Shaping a minibinder for a bacterial decarboxylase

The target is 2-oxo-4-hydroxy-4-carboxy-5-ureidoimidazoline decarboxylase, an enzyme from Gammaproteobacteria. The site of interest is a mostly helical surface where hydrophobic side chains lie among polar and charged ones. Facing it is a 74-residue minibinder that presents two helices.

Target sequence: MLITELNALQPQAAHSAFMQCCTANAWVVRMVAAMPYNNLVALTAQADISWQNLTEADYLQAFEGHPKIGDVSSLREKYRSTEKIAAGEQSGVNTATEQALSELKQLNDDYQEKFGFIFIVCATGKTATQMLAILVKRYANNRTEEIINAAEEQRKILQLRIEKMMAAAAPITPASNVKES

Starting binder: NAGGDNPADRGMPAYAIRAELRRLRRETVRLARRLAVMEDGDEYRRLERAIRRLAGEFIRLADFARPRGIKRTN

Predicted structure:
Amino acid sequence: MLITELNALQPQAAHSAFMQCCTANAWVVRMVAAMPYNNLVALTAQADISWQNLTEADYLQAFEGHPKIGDVSSLREKYRSTEKIAAGEQSGVNTATEQALSELKQLNDDYQEKFGFIFIVCATGKTATQMLAILVKRYANNRTEEIINAAEEQRKILQLRIEKMMAAAAPITPASNVKES
Amino acid sequence: NAGGDNPADRGMPAYAIRAELRRLRRETVRLARRLAVMEDGDEYRRLERAIRRLAGEFIRLADFARPRGIKRTN
Repeated sequence: MLITELNALQPQAAHSAFMQCCTANAWVVRMVAAMPYNNLVALTAQADISWQNLTEADYLQAFEGHPKIGDVSSLREKYRSTEKIAAGEQSGVNTATEQALSELKQLNDDYQEKFGFIFIVCATGKTATQMLAILVKRYANNRTEEIINAAEEQRKILQLRIEKMMAAAAPITPASNVKES
Repeated sequence: NAGGDNPADRGMPAYAIRAELRRLRRETVRLARRLAVMEDGDEYRRLERAIRRLAGEFIRLADFARPRGIKRTN
């Protein structure tokens, strides 16, 4: 979407567009209220400004807009390209990947039970084993620390989603591809 | 800790459980940092398996440490 197309959206359509980037209503309202945007740099700068001074309830609302990381189908799709192997070798690598995905699912469920929200991480370019290690690291935090960590990861995610939304190309190359961001 | 009950029998005090969780976390993170700078190969695969074993131990202990009486009481 061009910046001029974004600026031409009616308020309800602009609200829906920003909701695709982050489901925290307070953030979306701030983004719509700051329209029009001069360029992509102004847009991404405002996204960080709008992210400031949100409440815990706002952060939790943002977190609920993500699929659970323990959803094996979603995890498999997300990491398929980062662990790609020649077709004849995929079953061996897929077996090790499936074991790691199962462990991620279990620890992700335990994380959600402990903290009351799903595990949020900007996962671009990470393997399932690397993700498992990150989850183990963060599981040991107290809830106050973990809200701050999750909010920073959410901020990174919403920035990537804005850049993807503003890309003129159709979604032929999903953000989960291993290519450069 | 000589002569005490096996922690697997749920006699392990909360502070000892937290200490073991911290140890498992530290070792998992240490190995993951090594993995991040390592090329693919046999040693990489051995390190991946080690990280998974440590994470599995962490998961089981974390699950054991949750209030089990609350889960079973009416």

All the structures and binding outcomes here are computational estimates, and none has been measured.

The binder's first helix lies along the target's Ala133, Val136, Lys137 and Ala140. Its second runs from the target's Ala96 and Thr129, across Leu132 and Leu107, toward Tyr139 and Asp110. Each round makes one mutation in the baseline, meaning the best design so far.

Round 1 tries Ile51Ser in the binder's second helix, and the prediction places it far below the baseline. Ile51 rests against the target's Thr129, while the serine variant cannot be docked with any confidence. Serine is small and polar, so a reasonable inference is that it fails to supply the hydrophobic packing this spot needs. Isoleucine stays.

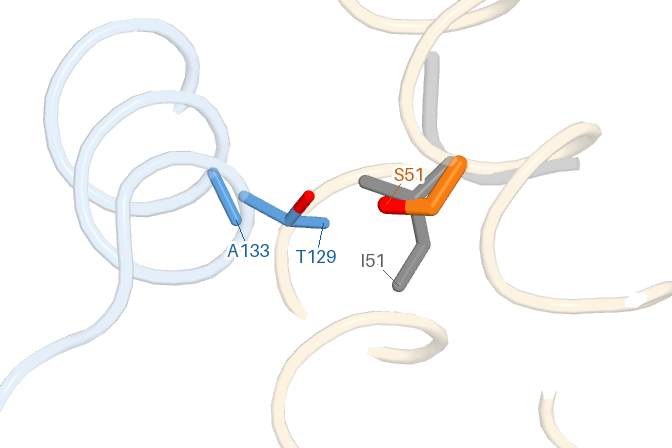
Ile51Ser is laid onto the earlier design's pose, with the old side chain in gray, the new one in orange, and the target's Thr129 and Ala133 in blue. Here and below, any dashes link polar atoms that lie close in one sampled model; a bond that most other predictions lack is treated as absent in the text.

Round 2 moves along the same helix to Ile59Arg. With this mutation in place, predicted binding stays about level. Arginine keeps isoleucine's contacts with the target's Gln106 and Leu107 and adds a salt bridge to its Glu103, as does the binder's neighboring Arg60. The long carbon stem of arginine may stand in for isoleucine, but the added charge pairs bring no clear gain, and the mutation is dropped.

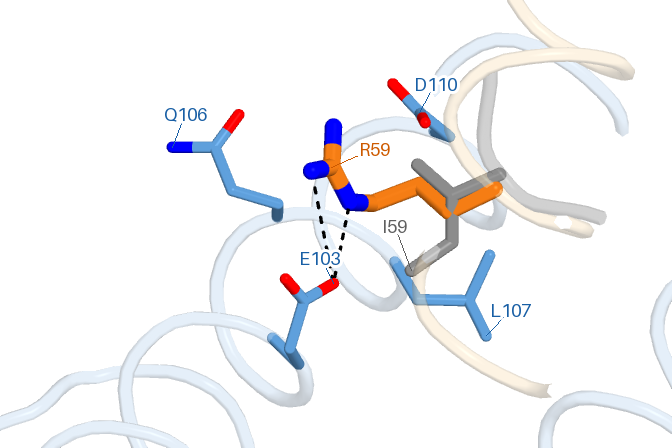
Ile59Arg is shown with the target's Glu103, Gln106, Leu107 and Asp110.

Round 3 tests Arg25Trp in the first helix. For predicted binding, it is very harmful. Arg25 stretches over the target's Val136, Lys137 and Ala140 and makes a hydrogen bond to the backbone of Lys137. With tryptophan, no reliable bound arrangement emerges, perhaps because a broad, rigid ring cannot follow the surface as a flexible chain does. Arginine remains.

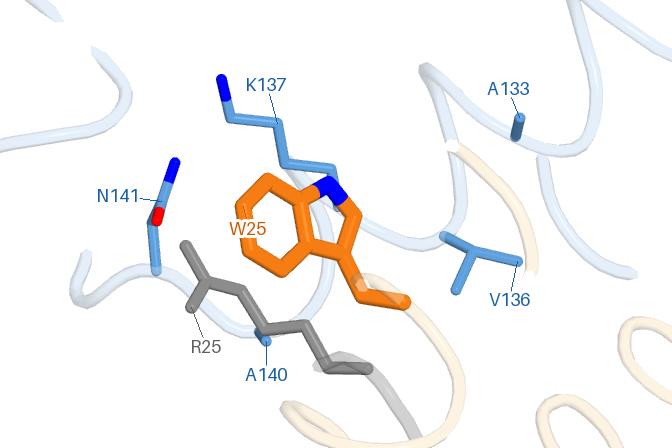
Arg25Trp is shown beside the target's Val136, Lys137, Ala140 and Asn141.

Round 4 brings Asp63Arg, near the end of the second helix. What it does, basically, is boost predicted binding by a wide margin. Asp63 holds a negative charge close to another, the target's Asp110. Arginine forms a salt bridge with that residue and also leans on the target's Gln106. Turning a likely repulsion into an attraction is the natural explanation, and this variant becomes the baseline.

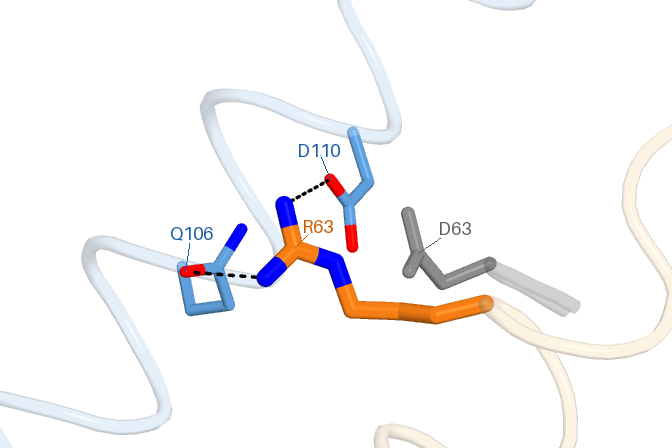
Asp63Arg is shown with the target's Gln106 and Asp110.

Round 5 tries Arg25Val. Versus the new baseline, this variant is predicted to be much the weaker binder, and its position on the target is uncertain. Valine is short and branches right beside the backbone, so it probably cannot cover the target's Val136, Lys137 and Ala140 as arginine does. It is set aside.

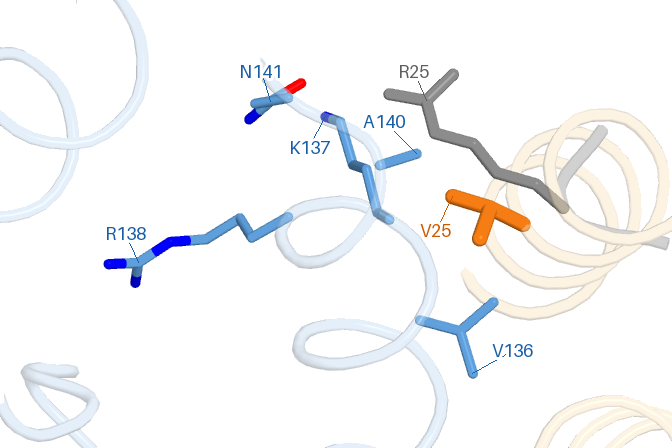
Arg25Val is laid onto the earlier design's pose, near the target's Val136, Lys137 and Ala140.

Round 6 tests Arg25Tyr, and the calculation puts it far below the baseline. Once more, arginine's packing and backbone hydrogen bond give way to a complex too uncertain to interpret. Tyrosine has both length and a hydrogen-bonding tip, which suggests that these are not enough when they come on a stiff ring. The baseline holds.

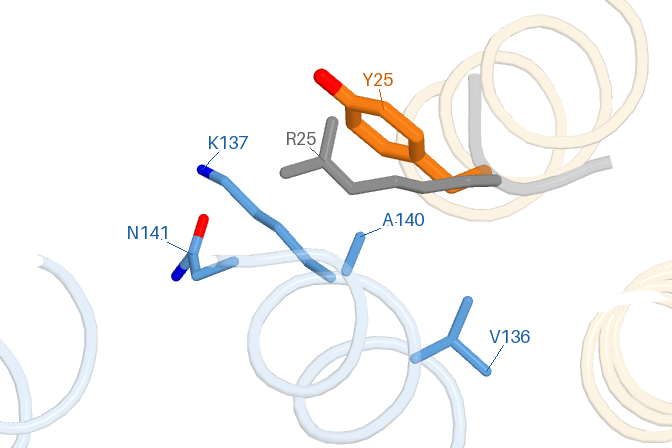
Arg25Tyr is shown with the target's Val136, Lys137, Ala140 and Asn141.

Round 7 introduces Ile51His. With histidine in place, predicted binding falls steeply, and the model offers no trustworthy picture of what replaces isoleucine's contact with the target's Thr129. Histidine is much larger than serine, so lost volume alone is unlikely to explain both results. The position seems to prefer a nonpolar, aliphatic shape, and Ile51 is kept.

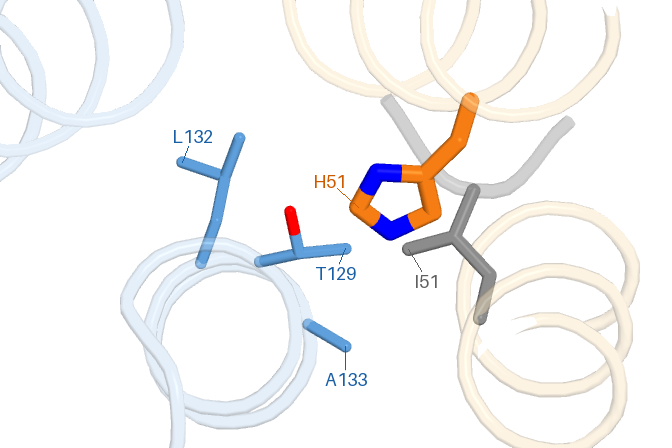
Ile51His is shown near the target's Thr129, Leu132 and Ala133.

Round 8 makes Arg10Gln, in the loop before the first helix. For predicted binding, it is inconsequential. Neither side chain makes lasting contact with the target, so removing this charge presumably changes little at the interface. The mutation is not carried forward.

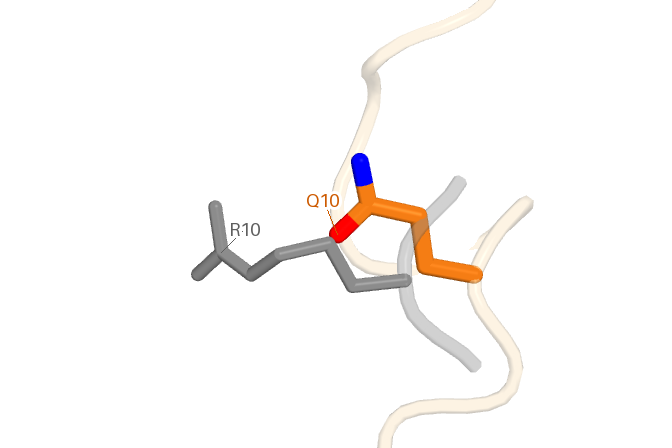
Arg10Gln is shown with no target residue close enough to draw.

Round 9 tries Arg25Glu, which essentially leaves predicted binding as it was. Glutamate still lies across the target's Val136, Lys137 and Ala140, though the backbone hydrogen bond is gone. The binder's Arg33 also no longer sits near the like charge of the target's Lys137, which may offset that loss.

The baseline keeps arginine, but the comparison is useful. Position 25 tolerates a full charge reversal while rejecting valine and two aromatics. What it appears to need is the feature arginine and glutamate share, a slender, flexible stem with a charged end.

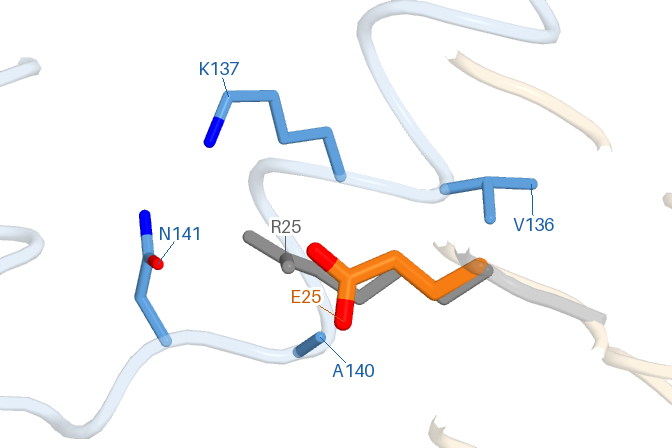
Arg25Glu is shown against the target's Val136, Lys137, Ala140 and Asn141.

Round 10 tests Leu35Gly in the first helix. Versus the baseline, this variant is expected to bind far more weakly. Leu35 only grazes the target's Gln130, glycine makes no persistent contact, and the binder's Glu48 even gains a hydrogen bond to the target's Thr129. These contacts do not explain the drop. Glycine may instead loosen the helix or weaken the binder's internal packing. Leucine stays.

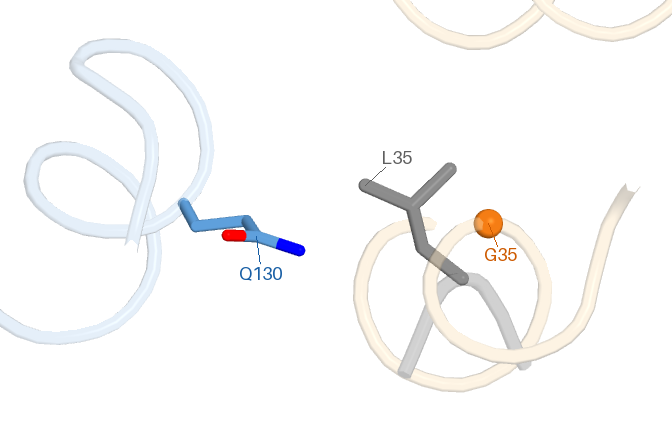
Leu35Gly is shown with the target's Gln130.

Round 11 makes Ile59Val, and the prediction places it about level with the baseline. In the current baseline, Ile59 touches the target's Glu103 and Leu107. The smaller valine reaches both, along with Gln106, so this position seems fairly forgiving.

Meanwhile, the binder's Arg63 loses its contact with the target's Gln106 and its salt bridge to Asp110 at no evident cost. That hints that removing the aspartate may account for much of the gain in round 4. Valine is not adopted.

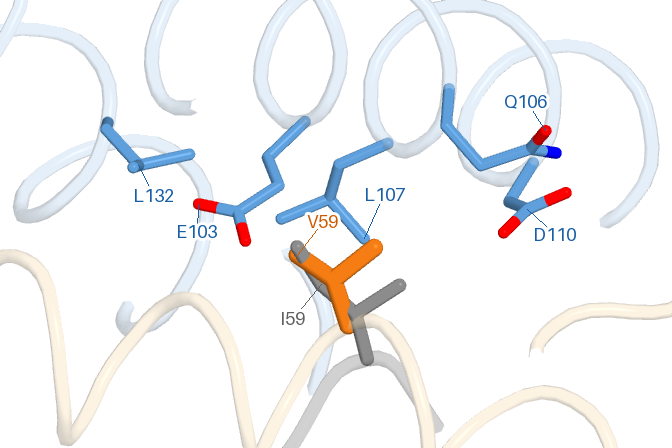
Ile59Val is shown among the target's Glu103, Gln106, Leu107, Asp110 and Leu132.

Round 12 introduces Ala62Leu in the second helix. With leucine in place, modelled binding holds roughly steady. Alanine only brushes the target's Tyr139 in the baseline, whereas leucine settles against it, and the binder's Arg63 gains a hydrogen bond to the target's backbone at Gln106. There is apparently room for a larger hydrophobic group, but filling it earns no clear advantage. Alanine remains.

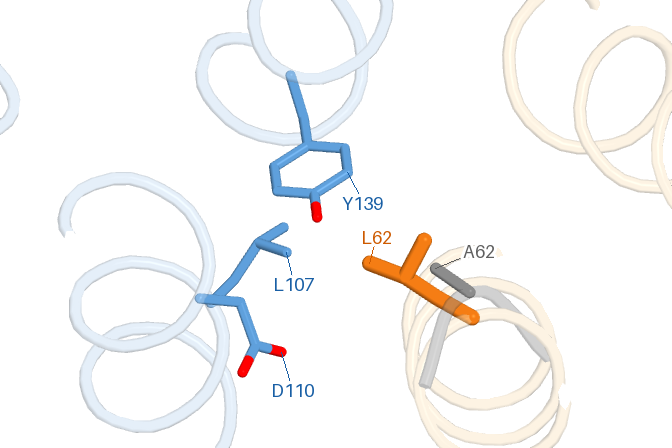
Ala62Leu is shown with the target's Leu107, Asp110 and Tyr139.

Round 13 tries Arg60Asn, also in the second helix. For predicted binding, it is harmful. Neither residue has a stable contact with the target here, so the effect looks indirect. The binder's Arg63 loses its salt bridge to the target's Asp110, while the binder's Arg33 is no longer close to the target's Lys137.

That same bridge disappears harmlessly in round 11, so it is an incomplete explanation. Asparagine is a poorer helix former than arginine, and the swap removes positive charge near an acidic stretch of the target. Either could contribute, and Arg60 is retained.

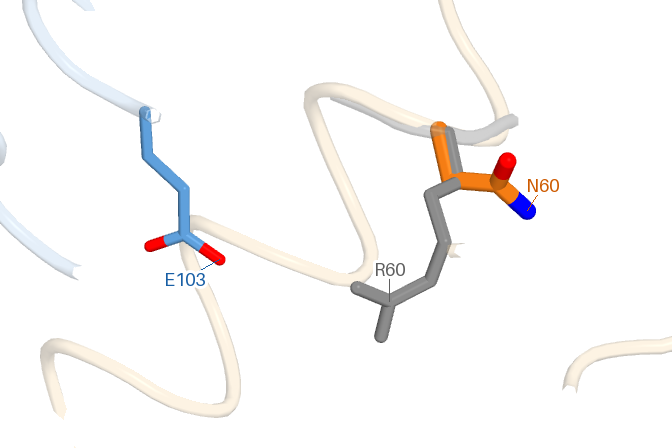
Arg60Asn is shown near the target's Glu103.

Round 14 brings Arg52Val in the second helix. What this mutation does is raise predicted binding. Arg52 lies against the target's Ala96 and Ala100 and hydrogen bonds to its Thr129. Valine gives up that bond and nestles against the target's Gln99 and Ala100.

Nearby, the binder's Glu48 now meets the target's Ala96, and its Arg60 forms a salt bridge with the target's Glu103, although its Arg63 leaves the target's Gln106. A compact nonpolar side chain may let the helix seat better on this alanine-rich patch. Val52 joins Arg63 in the baseline.

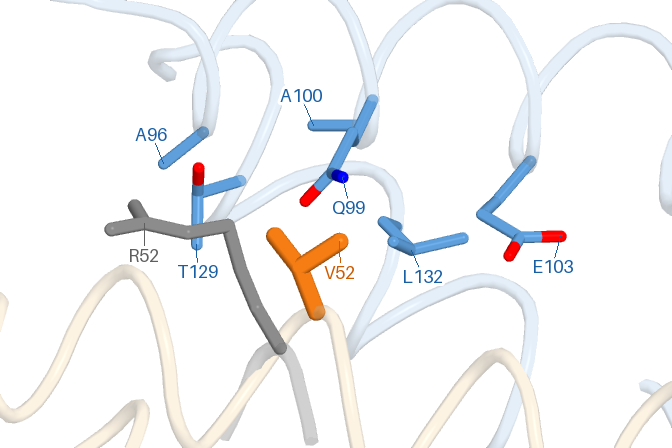
Arg52Val is shown with the target's Ala96, Gln99, Ala100, Glu103 and Thr129.

Round 15 tests Arg49Glu, about a turn earlier on that helix. Versus the baseline, it is predicted to be about as good a binder. Both side chains only skim the target's uncharged Ala96, which may be why reversing the charge matters so little. Arg49 stays.

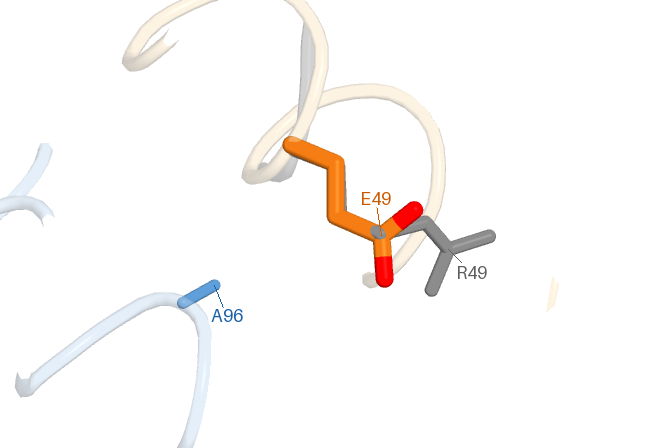
Arg49Glu is shown beside the target's Ala96.

The best design overall carries Asp63Arg and Arg52Val. It is predicted to bind far better than the starting design, and its interface is modelled with confidence.

Final binder: NAGGDNPADRGMPAYAIRAELRRLRRETVRLARRLAVMEDGDEYRRLERAIVRLAGEFIRLARFARPRGIKRTN

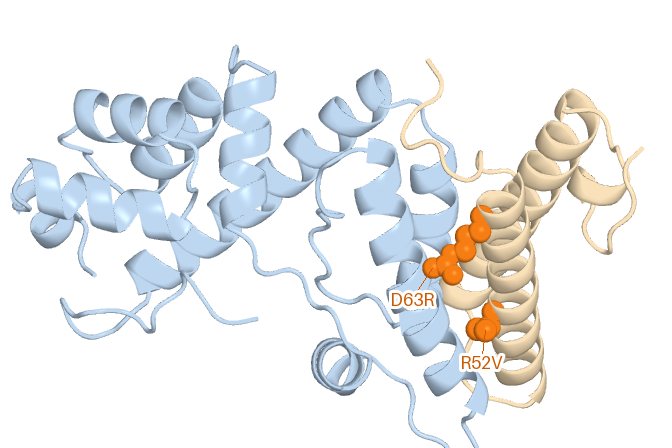
The whole final complex is shown with the target in pale blue, the binder in pale orange, and the side chains from Arg52Val and Asp63Arg as orange spheres.

For this target, the predictions favor a largely hydrophobic center. The binder's Ile51 covers the target's Thr129, and a compact Val52 does better than arginine beside the target's Ala100. The binder's Ala55 and Phe58, neither varied here, meet the target's Leu132, Val136 and Tyr139. There is more freedom at binder position 59, which accepts isoleucine, valine or arginine, and at 62, which accepts alanine or leucine.

Around that center, the predictions favor positive charge facing the target's acidic Glu103, Asp110 and Glu113, supplied by the binder's Arg60, Arg63 and Arg66. At binder position 25 they favor a flexible arginine or glutamate lying over the target's Val136, Lys137 and Ala140. The choices they disfavor in the binder are aspartate at 63, valine or a large aromatic at 25, serine or histidine at 51, and poor helix formers such as glycine at 35 and asparagine at 60, even where the original side chain hardly meets the target.